# Interface mutations in a minibinder against the transcriptional regulator ImmR

The surface covered by the binder was a largely helical stretch near the C-terminus of ImmR, an HTH-type transcriptional regulator from Bacillota. Leucine, isoleucine, valine and tyrosine side chains lay there among charged residues.

Target sequence: MNILRELRTKKGVYQKDVAKYLGVDRTTYVKYERGDSEPSIDIIKKLANYFDVTVDFLVGEEKKANTLDEQLSGIEFALYGEIHDLTDDEKQDILSYVKFKKSQRQE

Starting binder (70 residues): SPDEEFPRLEVGGETIELVFDENGVSAFREDEEEPAARVYYSDFPGLARFSRPQRRLVLALLAIDEVLSQ

Computed backbone of the complex, before any changes:
Amino acid sequence: MNILRELRTKKGVYQKDVAKYLGVDRTTYVKYERGDSEPSIDIIKKLANYFDVTVDFLVGEEKKANTLDEQLSGIEFALYGEIHDLTDDEKQDILSYVKFKKSQRQE
Amino acid sequence: SPDEEFPRLEVGGETIELVFDENGVSAFREDEEEPAARVYYSDFPGLARFSRPQRRLVLALLAIDEVLSQ
Repeated sequence: MNILRELRTKKGVYQKDVAKYLGVDRTTYVKYERGDSEPSIDIIKKLANYFDVTVDFLVGEEKKANTLDEQLSGIEFALYGEIHDLTDDEKQDILSYVKFKKSQRQE
Repeated sequence: SPDEEFPRLEVGGETIELVFDENGVSAFREDEEEPAARVYYSDFPGLARFSRPQRRLVLALLAIDEVLSQ
């Protein structure tokens, strides 16, 4: 969950501090931040409490983080097969360009 | 015809329709007569390195992002 890294940085704590609060290894917590492992409902509730946010906020921010993948999949489906045949490198090049142009607009 | 319409896209909790023409893309929210965003190929000279289908995809993503940023 990308939002966890943002909340942790704003709170000014280390990954080991959050892991200690959750009762898990630091490496397990790092996987939650990266999205490599999905935390259980109990862990999500503890994270919401630790960062002083609602569970709904954490879940809502996770949905926002997946928006670009949804956009690409929907557009690929709509554009016949031409976009559907893009290589992974071509998709990454396109996403990198779009992300760069987004960052210029959001100064 | 020169204008191309795509199916409705459900993105970021919104329904968005895209209409391409020769010069760019217009993005509409559901049931709105005016576009919420309009993006032109000419505003992005860096697109020259992309193929035509890829340029359409880039513009579509930029238009969707503009709508979702409002």

All structures and all effects on binding were computed rather than measured. Each variant was built from, and compared with, the best binder up to that point, called the parent sequence. Mutations always refer to the binder.

## 1. p.Leu9Glu/p.Gly46Asp/p.Leu61Pro

Leu9, on the binder's first strand, lay against target Gly74 and Ile75, and Gly46, in its first helix, grazed target Tyr97. Leu61, in its second helix, nestled among target Gln71, Leu72, Ile75 and Val98.

The variant was predicted to destabilize the complex and was discarded. It could not be placed reliably on the target. Proline probably disrupted the helix, although a charge at either other site may also have been costly.

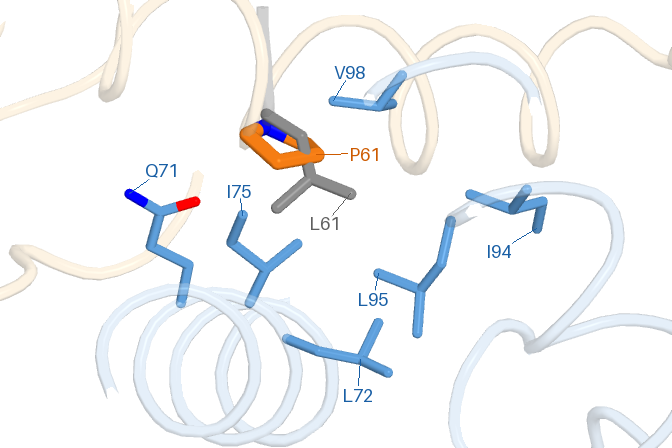
p.Leu61Pro near target Leu72, Ile75 and Val98, with the variant laid onto the parent's pose (old side chain gray, new orange, target residues blue). Dashes in these pictures mark polar contacts in a single prediction; the text counts only contacts that most of the models share.

## 2. p.Leu9Val/p.Leu57Phe/p.Ala60Leu

Binder Leu9 was shortened, while two second-helix residues were enlarged: Leu57, which contacted target Leu72, Ile75, Ile83 and Ile94, and Ala60, which faced target Ile75.

The predicted effect was negative, and the parent sequence was retained. No dependable binding mode emerged, perhaps because the bulkier side chains crowded the hydrophobic patch.

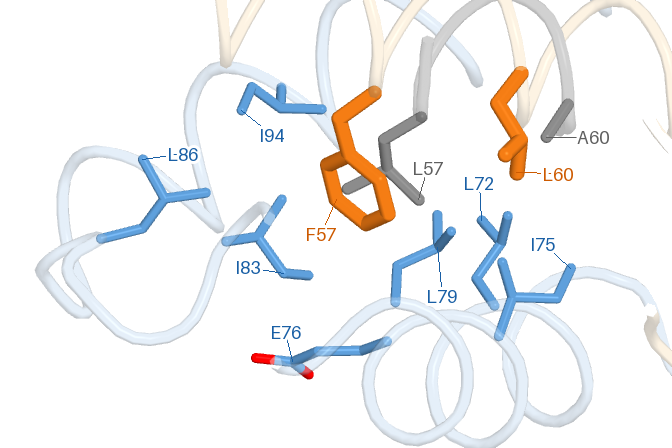
p.Leu57Phe and p.Ala60Leu with target Leu72, Ile75, Ile83 and Ile94.

## 3. p.Phe6Leu/p.Leu47Ala/p.Arg49Tyr

Phe6, on the first strand, had no persistent target contact. In the first helix, Leu47 rested on target Tyr97 and Arg49 formed a salt bridge with target Asp93.

The mutations were predicted to be neutral and were not kept. Leu6 remained unengaged, Ala47 still met Tyr97 and added a backbone hydrogen bond to it, and Tyr49 only brushed Asp93. The salt bridge thus appeared dispensable.

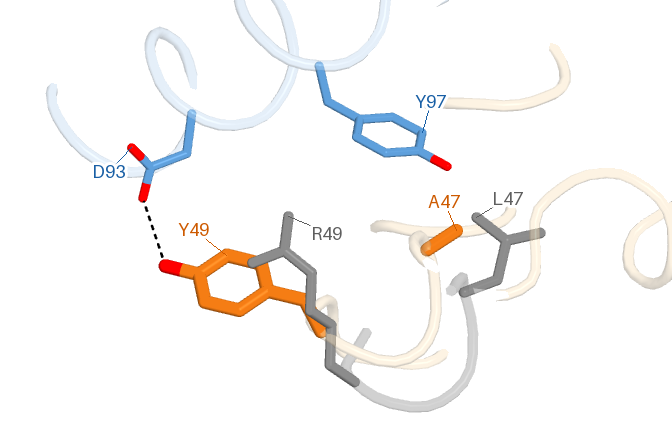
p.Leu47Ala and p.Arg49Tyr with target Asp93 and Tyr97.

## 4. p.Val39Leu/p.Leu57Ile

Val39, on the fourth strand, made no lasting contact with the target. Leu57 sat among target Leu72, Ile75, Ile83 and Ile94.

This pair was expected to enhance affinity and became the parent sequence. Ile57 contacted target Ile83, Leu86 and Ile94, while binder Gln54 gained a hydrogen bond to target Glu90 and binder Leu62 reached target Lys101. The β-branched isomer may have fitted the patch better, although Leu39, still unengaged, could have acted through the fold.

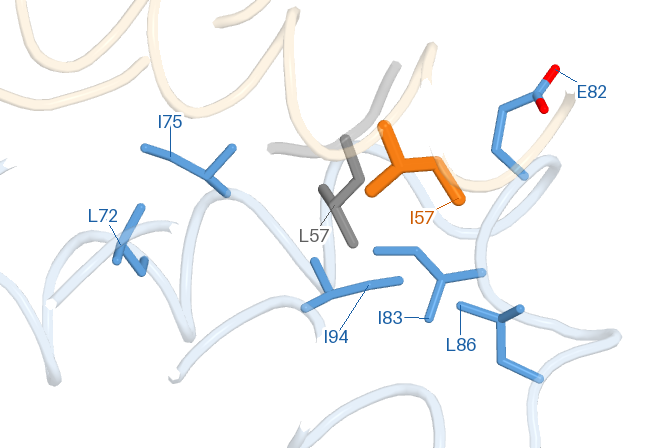
p.Leu57Ile with target Ile83, Leu86 and Ile94.

## 5. p.Phe44Met/p.Glu66Phe/p.Ser69Glu

Phe44, in a binder loop, leaned on target Lys101. Near the end of the second helix, Glu66 grazed target Arg105 and Ser69 had no regular partner.

Predicted affinity was essentially unchanged, so the parent sequence stood. Met44 only skimmed target Tyr97 and Lys101, Phe66 stayed marginal, and Glu69 paired with Arg105. The new salt bridge may have offset looser loop packing.

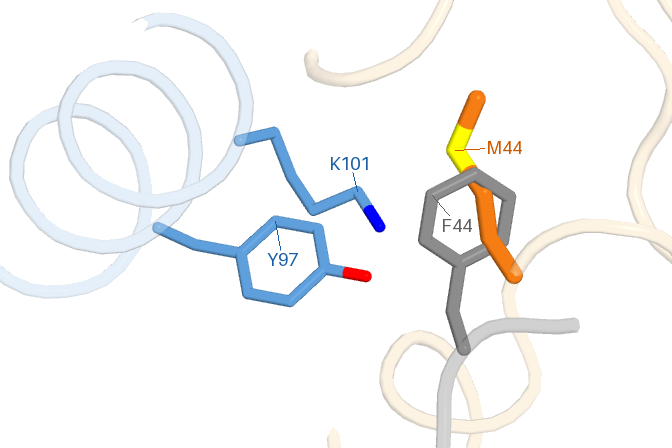
p.Phe44Met with target Tyr97 and Lys101.

## 6. p.Phe44Lys/p.Ser69Thr

The loop residue Phe44, which contacted target Lys101, received a positive charge, and the unengaged Ser69 gained a methyl group.

The variant ranked lower and was set aside. Its position on the target was uncertain. Repulsion between binder Lys44 and target Lys101 was a plausible cause, though it was not tested alone.

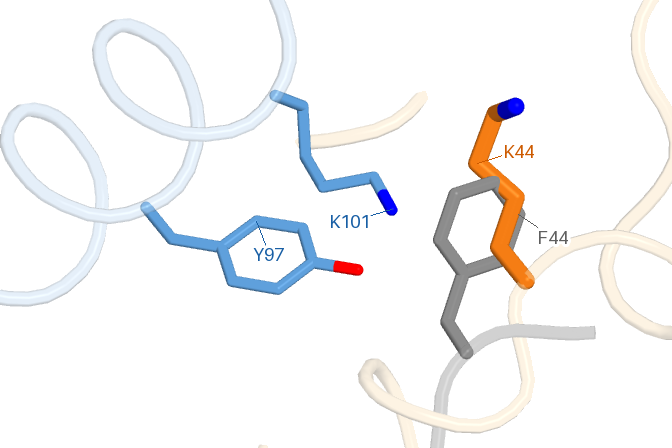
p.Phe44Lys with target Tyr97 and Lys101.

## 7. p.Leu9Val/p.Ile57Tyr/p.Ser69Gln

In the parent sequence, Leu9 now touched target Ala78, Ile57 lay against target Ile83, Leu86 and Ile94, and Ser69 remained free.

These mutations were predicted to be deleterious and were dropped. No reliable complex was obtained. An aromatic ring may have been too large for position 57, but both aromatic substitutions there came with p.Leu9Val, which could equally have been responsible.

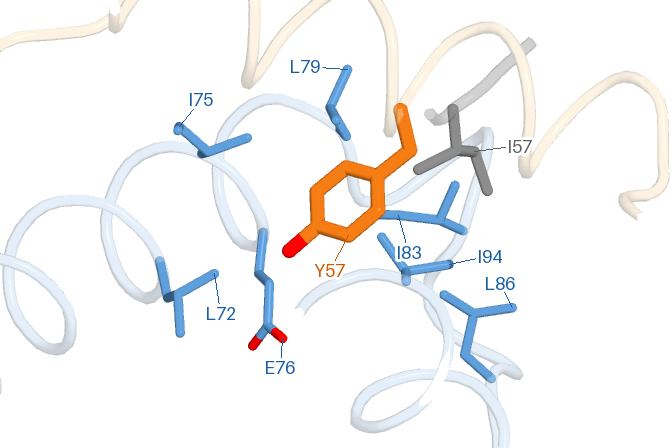
p.Ile57Tyr with target Ile83, Leu86 and Ile94.

## 8. p.Pro7Ala/p.Leu9Ile/p.Pro53Ala

Neither Pro7, on the first strand, nor Pro53, early in the second helix, engaged the target consistently in the parent sequence. Leu9 contacted target Ala78.

The variant was predicted to stabilize the complex and was carried forward. Ala7 met target Leu79, Ile9 lay on target Gln71 and Gly74, and Ala53 contacted target Tyr80, with a backbone hydrogen bond. Binder Glu66 formed a salt bridge with target Arg105, while binder Gln54 lost its bond to target Glu90. Removing the prolines may have let the strand and helix settle against the target.

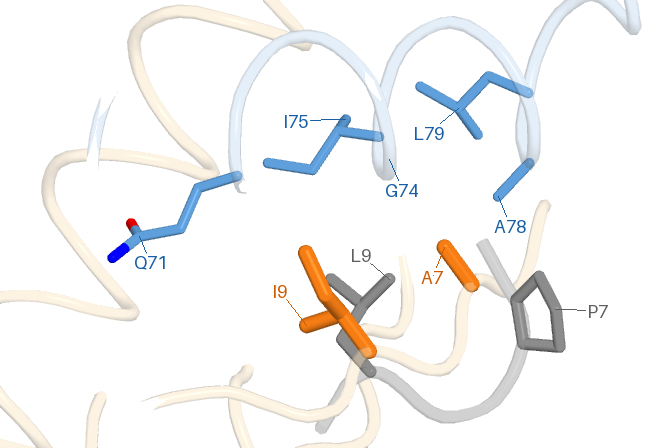
p.Leu9Ile and p.Pro7Ala with target Gln71, Gly74 and Leu79, the old binder laid onto the new pose.

## 9. p.Leu18Tyr/p.Glu66Asp

Leu18, on the second strand, was in faint contact with target Ile75, and Glu66 was paired with target Arg105.

No appreciable change in affinity was predicted, and the parent sequence was kept. Tyr18 remained peripheral and Asp66 preserved the salt bridge, suggesting that either acid could reach the flexible arginine.

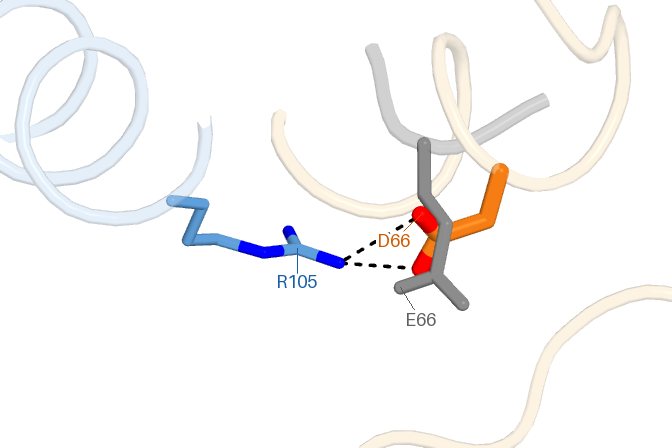
p.Glu66Asp with target Arg105.

## 10. p.Gly46Tyr/p.Ala53Met

Two small helical residues were enlarged: Gly46, which grazed target Tyr97, and Ala53, which contacted and hydrogen-bonded to target Tyr80.

The variant ranked level with the parent sequence and was not adopted. Tyr46 lay against Tyr97, and Met53 reached target Glu76, Tyr80 and Leu86. However, binder Ile9 left target Gly74 and binder Ile64 left target Ile75, so gains and losses may have cancelled.

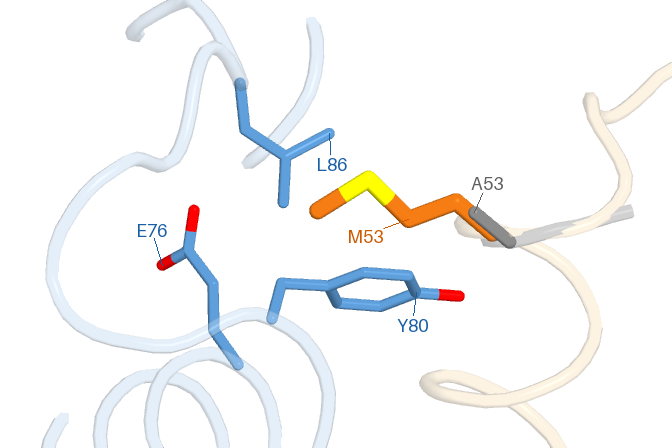
p.Ala53Met with target Glu76, Tyr80 and Leu86.

## 11. p.Phe44Gly/p.Gln54Glu/p.Arg56Tyr

Phe44 was the loop's contact with target Lys101. In the second helix, Gln54 rested on target Ile94 and Arg56 brushed target Leu79 and Tyr80.

The combination was expected to reduce affinity and was rejected. Gly44 lost the loop contact, Tyr56 only skimmed Leu79, and Glu54 kept Ile94 but lay close to target Glu90. Both lost packing and repulsion between the glutamates could have contributed.

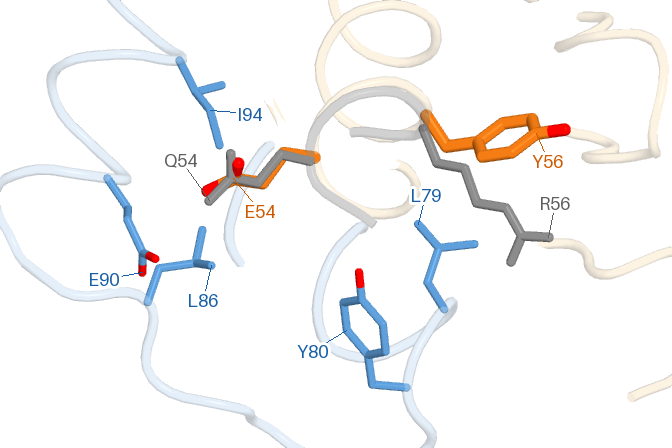
p.Gln54Glu and p.Arg56Tyr with target Leu79, Tyr80, Glu90 and Ile94.

## 12. p.Glu5Ile/p.Ala7Val/p.Arg49Ile

On the first strand, Glu5 had no stable partner and Ala7 touched target Leu79. Arg49 by now only grazed target Asp93 and Tyr97.

The predicted effect was positive, and the variant became the parent sequence. Val7 spanned target Ala78 and Leu79, Ile5 brushed Leu79, and Ile49 made no regular contact. Binder Arg56 gained a hydrogen bond to target Tyr80. β-Branched residues favor strands and probably covered this nonpolar spot better.

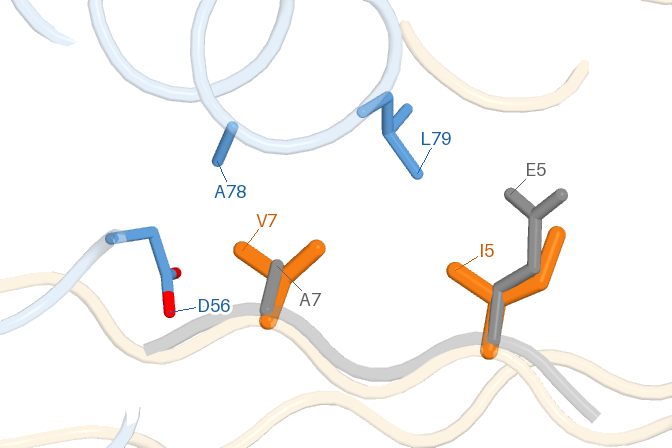
p.Ala7Val and p.Glu5Ile with target Ala78 and Leu79, the old binder laid onto the new pose.

## 13. p.Leu47Asp/p.Glu66Val

Leu47 lay on the ring of target Tyr97, and Glu66 formed the salt bridge with target Arg105.

The variant ranked lower and was abandoned. Asp47 withdrew from Tyr97, Val66 touched Arg105 without ion pairing, and binder Ala53 and Arg56 lost their hydrogen bonds to target Tyr80. Since alanine at 47 and phenylalanine at 66 had appeared in neutral variants, the charge beside Tyr97 was the likelier cause.

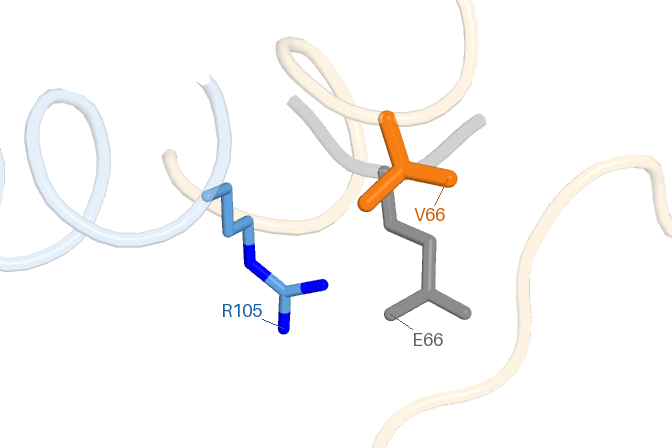
p.Glu66Val with target Arg105.

## 14. p.Glu10Asp/p.Leu47Phe/p.Phe50Tyr

Glu10, on the first strand, lay near the like-charged target Glu61 and shared a backbone hydrogen bond with target Ala65. Leu47 contacted target Tyr97, and the loop residue Phe50 lay against target Asp93, Ile94 and Tyr97.

The variant was predicted to be strongly deleterious and was not retained. Asp10 disengaged, Phe47 stayed on Tyr97, and Tyr50 only skimmed Asp93 and Tyr97. The added hydroxyl may have displaced the ring from its snug site, although the other mutations could have shared the cost.

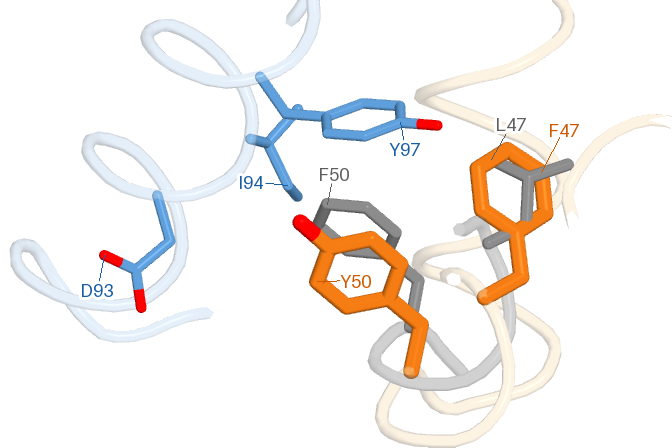
p.Phe50Tyr and p.Leu47Phe with target Asp93, Ile94 and Tyr97.

## 15. p.Phe6Pro/p.Arg56Met

Phe6 had no consistent target contact, whereas Arg56 hydrogen-bonded to target Tyr80.

The pair was predicted to be beneficial and replaced the parent sequence. Pro6 remained unengaged, and Met56 settled on target Leu79. Binder Ala53 moved from target Tyr80 to Ile83, and binder Ile5 and Arg52 reached target Glu82, the latter bonding to its backbone. Flexible, nonpolar methionine may have suited Leu79 better than arginine or tyrosine, though Pro6 could also have reshaped the strand.

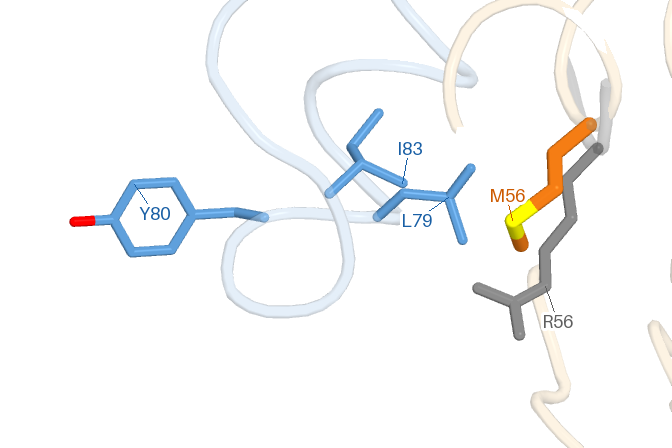
p.Arg56Met with target Leu79, Tyr80 and Ile83.

## 16. p.Ala48Arg/p.Ile49Arg

Ala48 and Ile49, both in the first helix, lacked persistent contacts with the target.

The predicted effect was negligible, and the parent sequence was left unchanged. Neither arginine engaged the target, which suggested that Ile49 had contributed little to the gain predicted for variant 12.

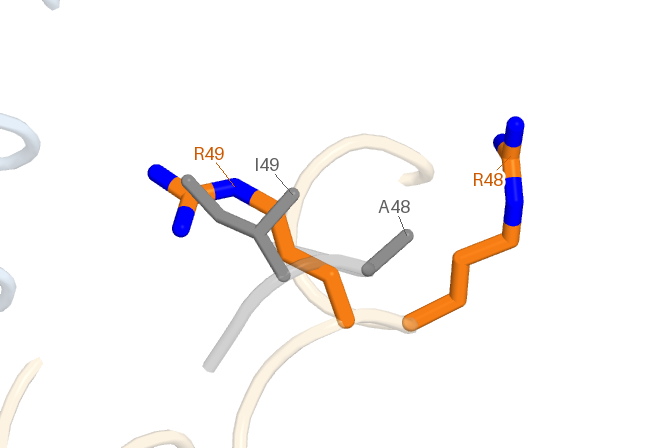
p.Ile49Arg and p.Ala48Arg, with no target residue close enough to be drawn.

## The final design and the preferences of ImmR

Variant 15, which also carried the mutations retained from variants 4, 8 and 12, was the best overall. It ranked far higher than the starting binder, and its interface was predicted with confidence.

Final sequence: SPDEIPVRIEVGGETIELVFDENGVSAFREDEEEPAARLYYSDFPGLAIFSRAQRMIVLALLAIDEVLSQ

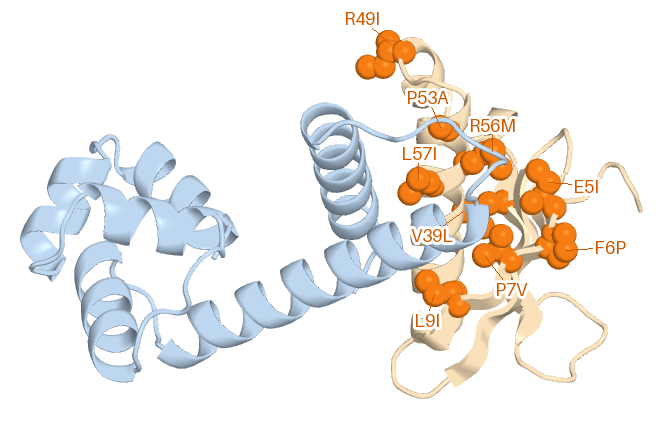
The final complex, with the target pale blue, the binder pale orange and side chains differing from the start as orange spheres.

The predictions favored an aliphatic core on the binder's second helix. Ile57, Val58, Ala60, Leu61 and Leu62 covered target Leu72, Ile75, Leu86, Ile94 and Val98, with Ala53 against target Ile83 and Met56 against target Leu79. Alongside it, branched nonpolar residues at binder strand positions 7, 9 and 11 covered the target from Gln71 to Leu79. Target Tyr97 was best served by nonpolar partners, binder Leu47 and Phe50.

Polar contacts bordered this core. Binder Asp65 paired with target Lys102 and Arg105, while binder Arg52 and the uncharged Gln54 bonded to the backbones of target Glu82 and Glu90, respectively. Binder positions 48 and 49 appeared tolerant.

The predictions disfavored proline at binder position 61, aromatic residues at 57, acids at 9, 47 or 54, lysine or glycine at 44, and especially the variant bearing tyrosine at 50. Because mutations were always combined, each of these preferences remained an inference.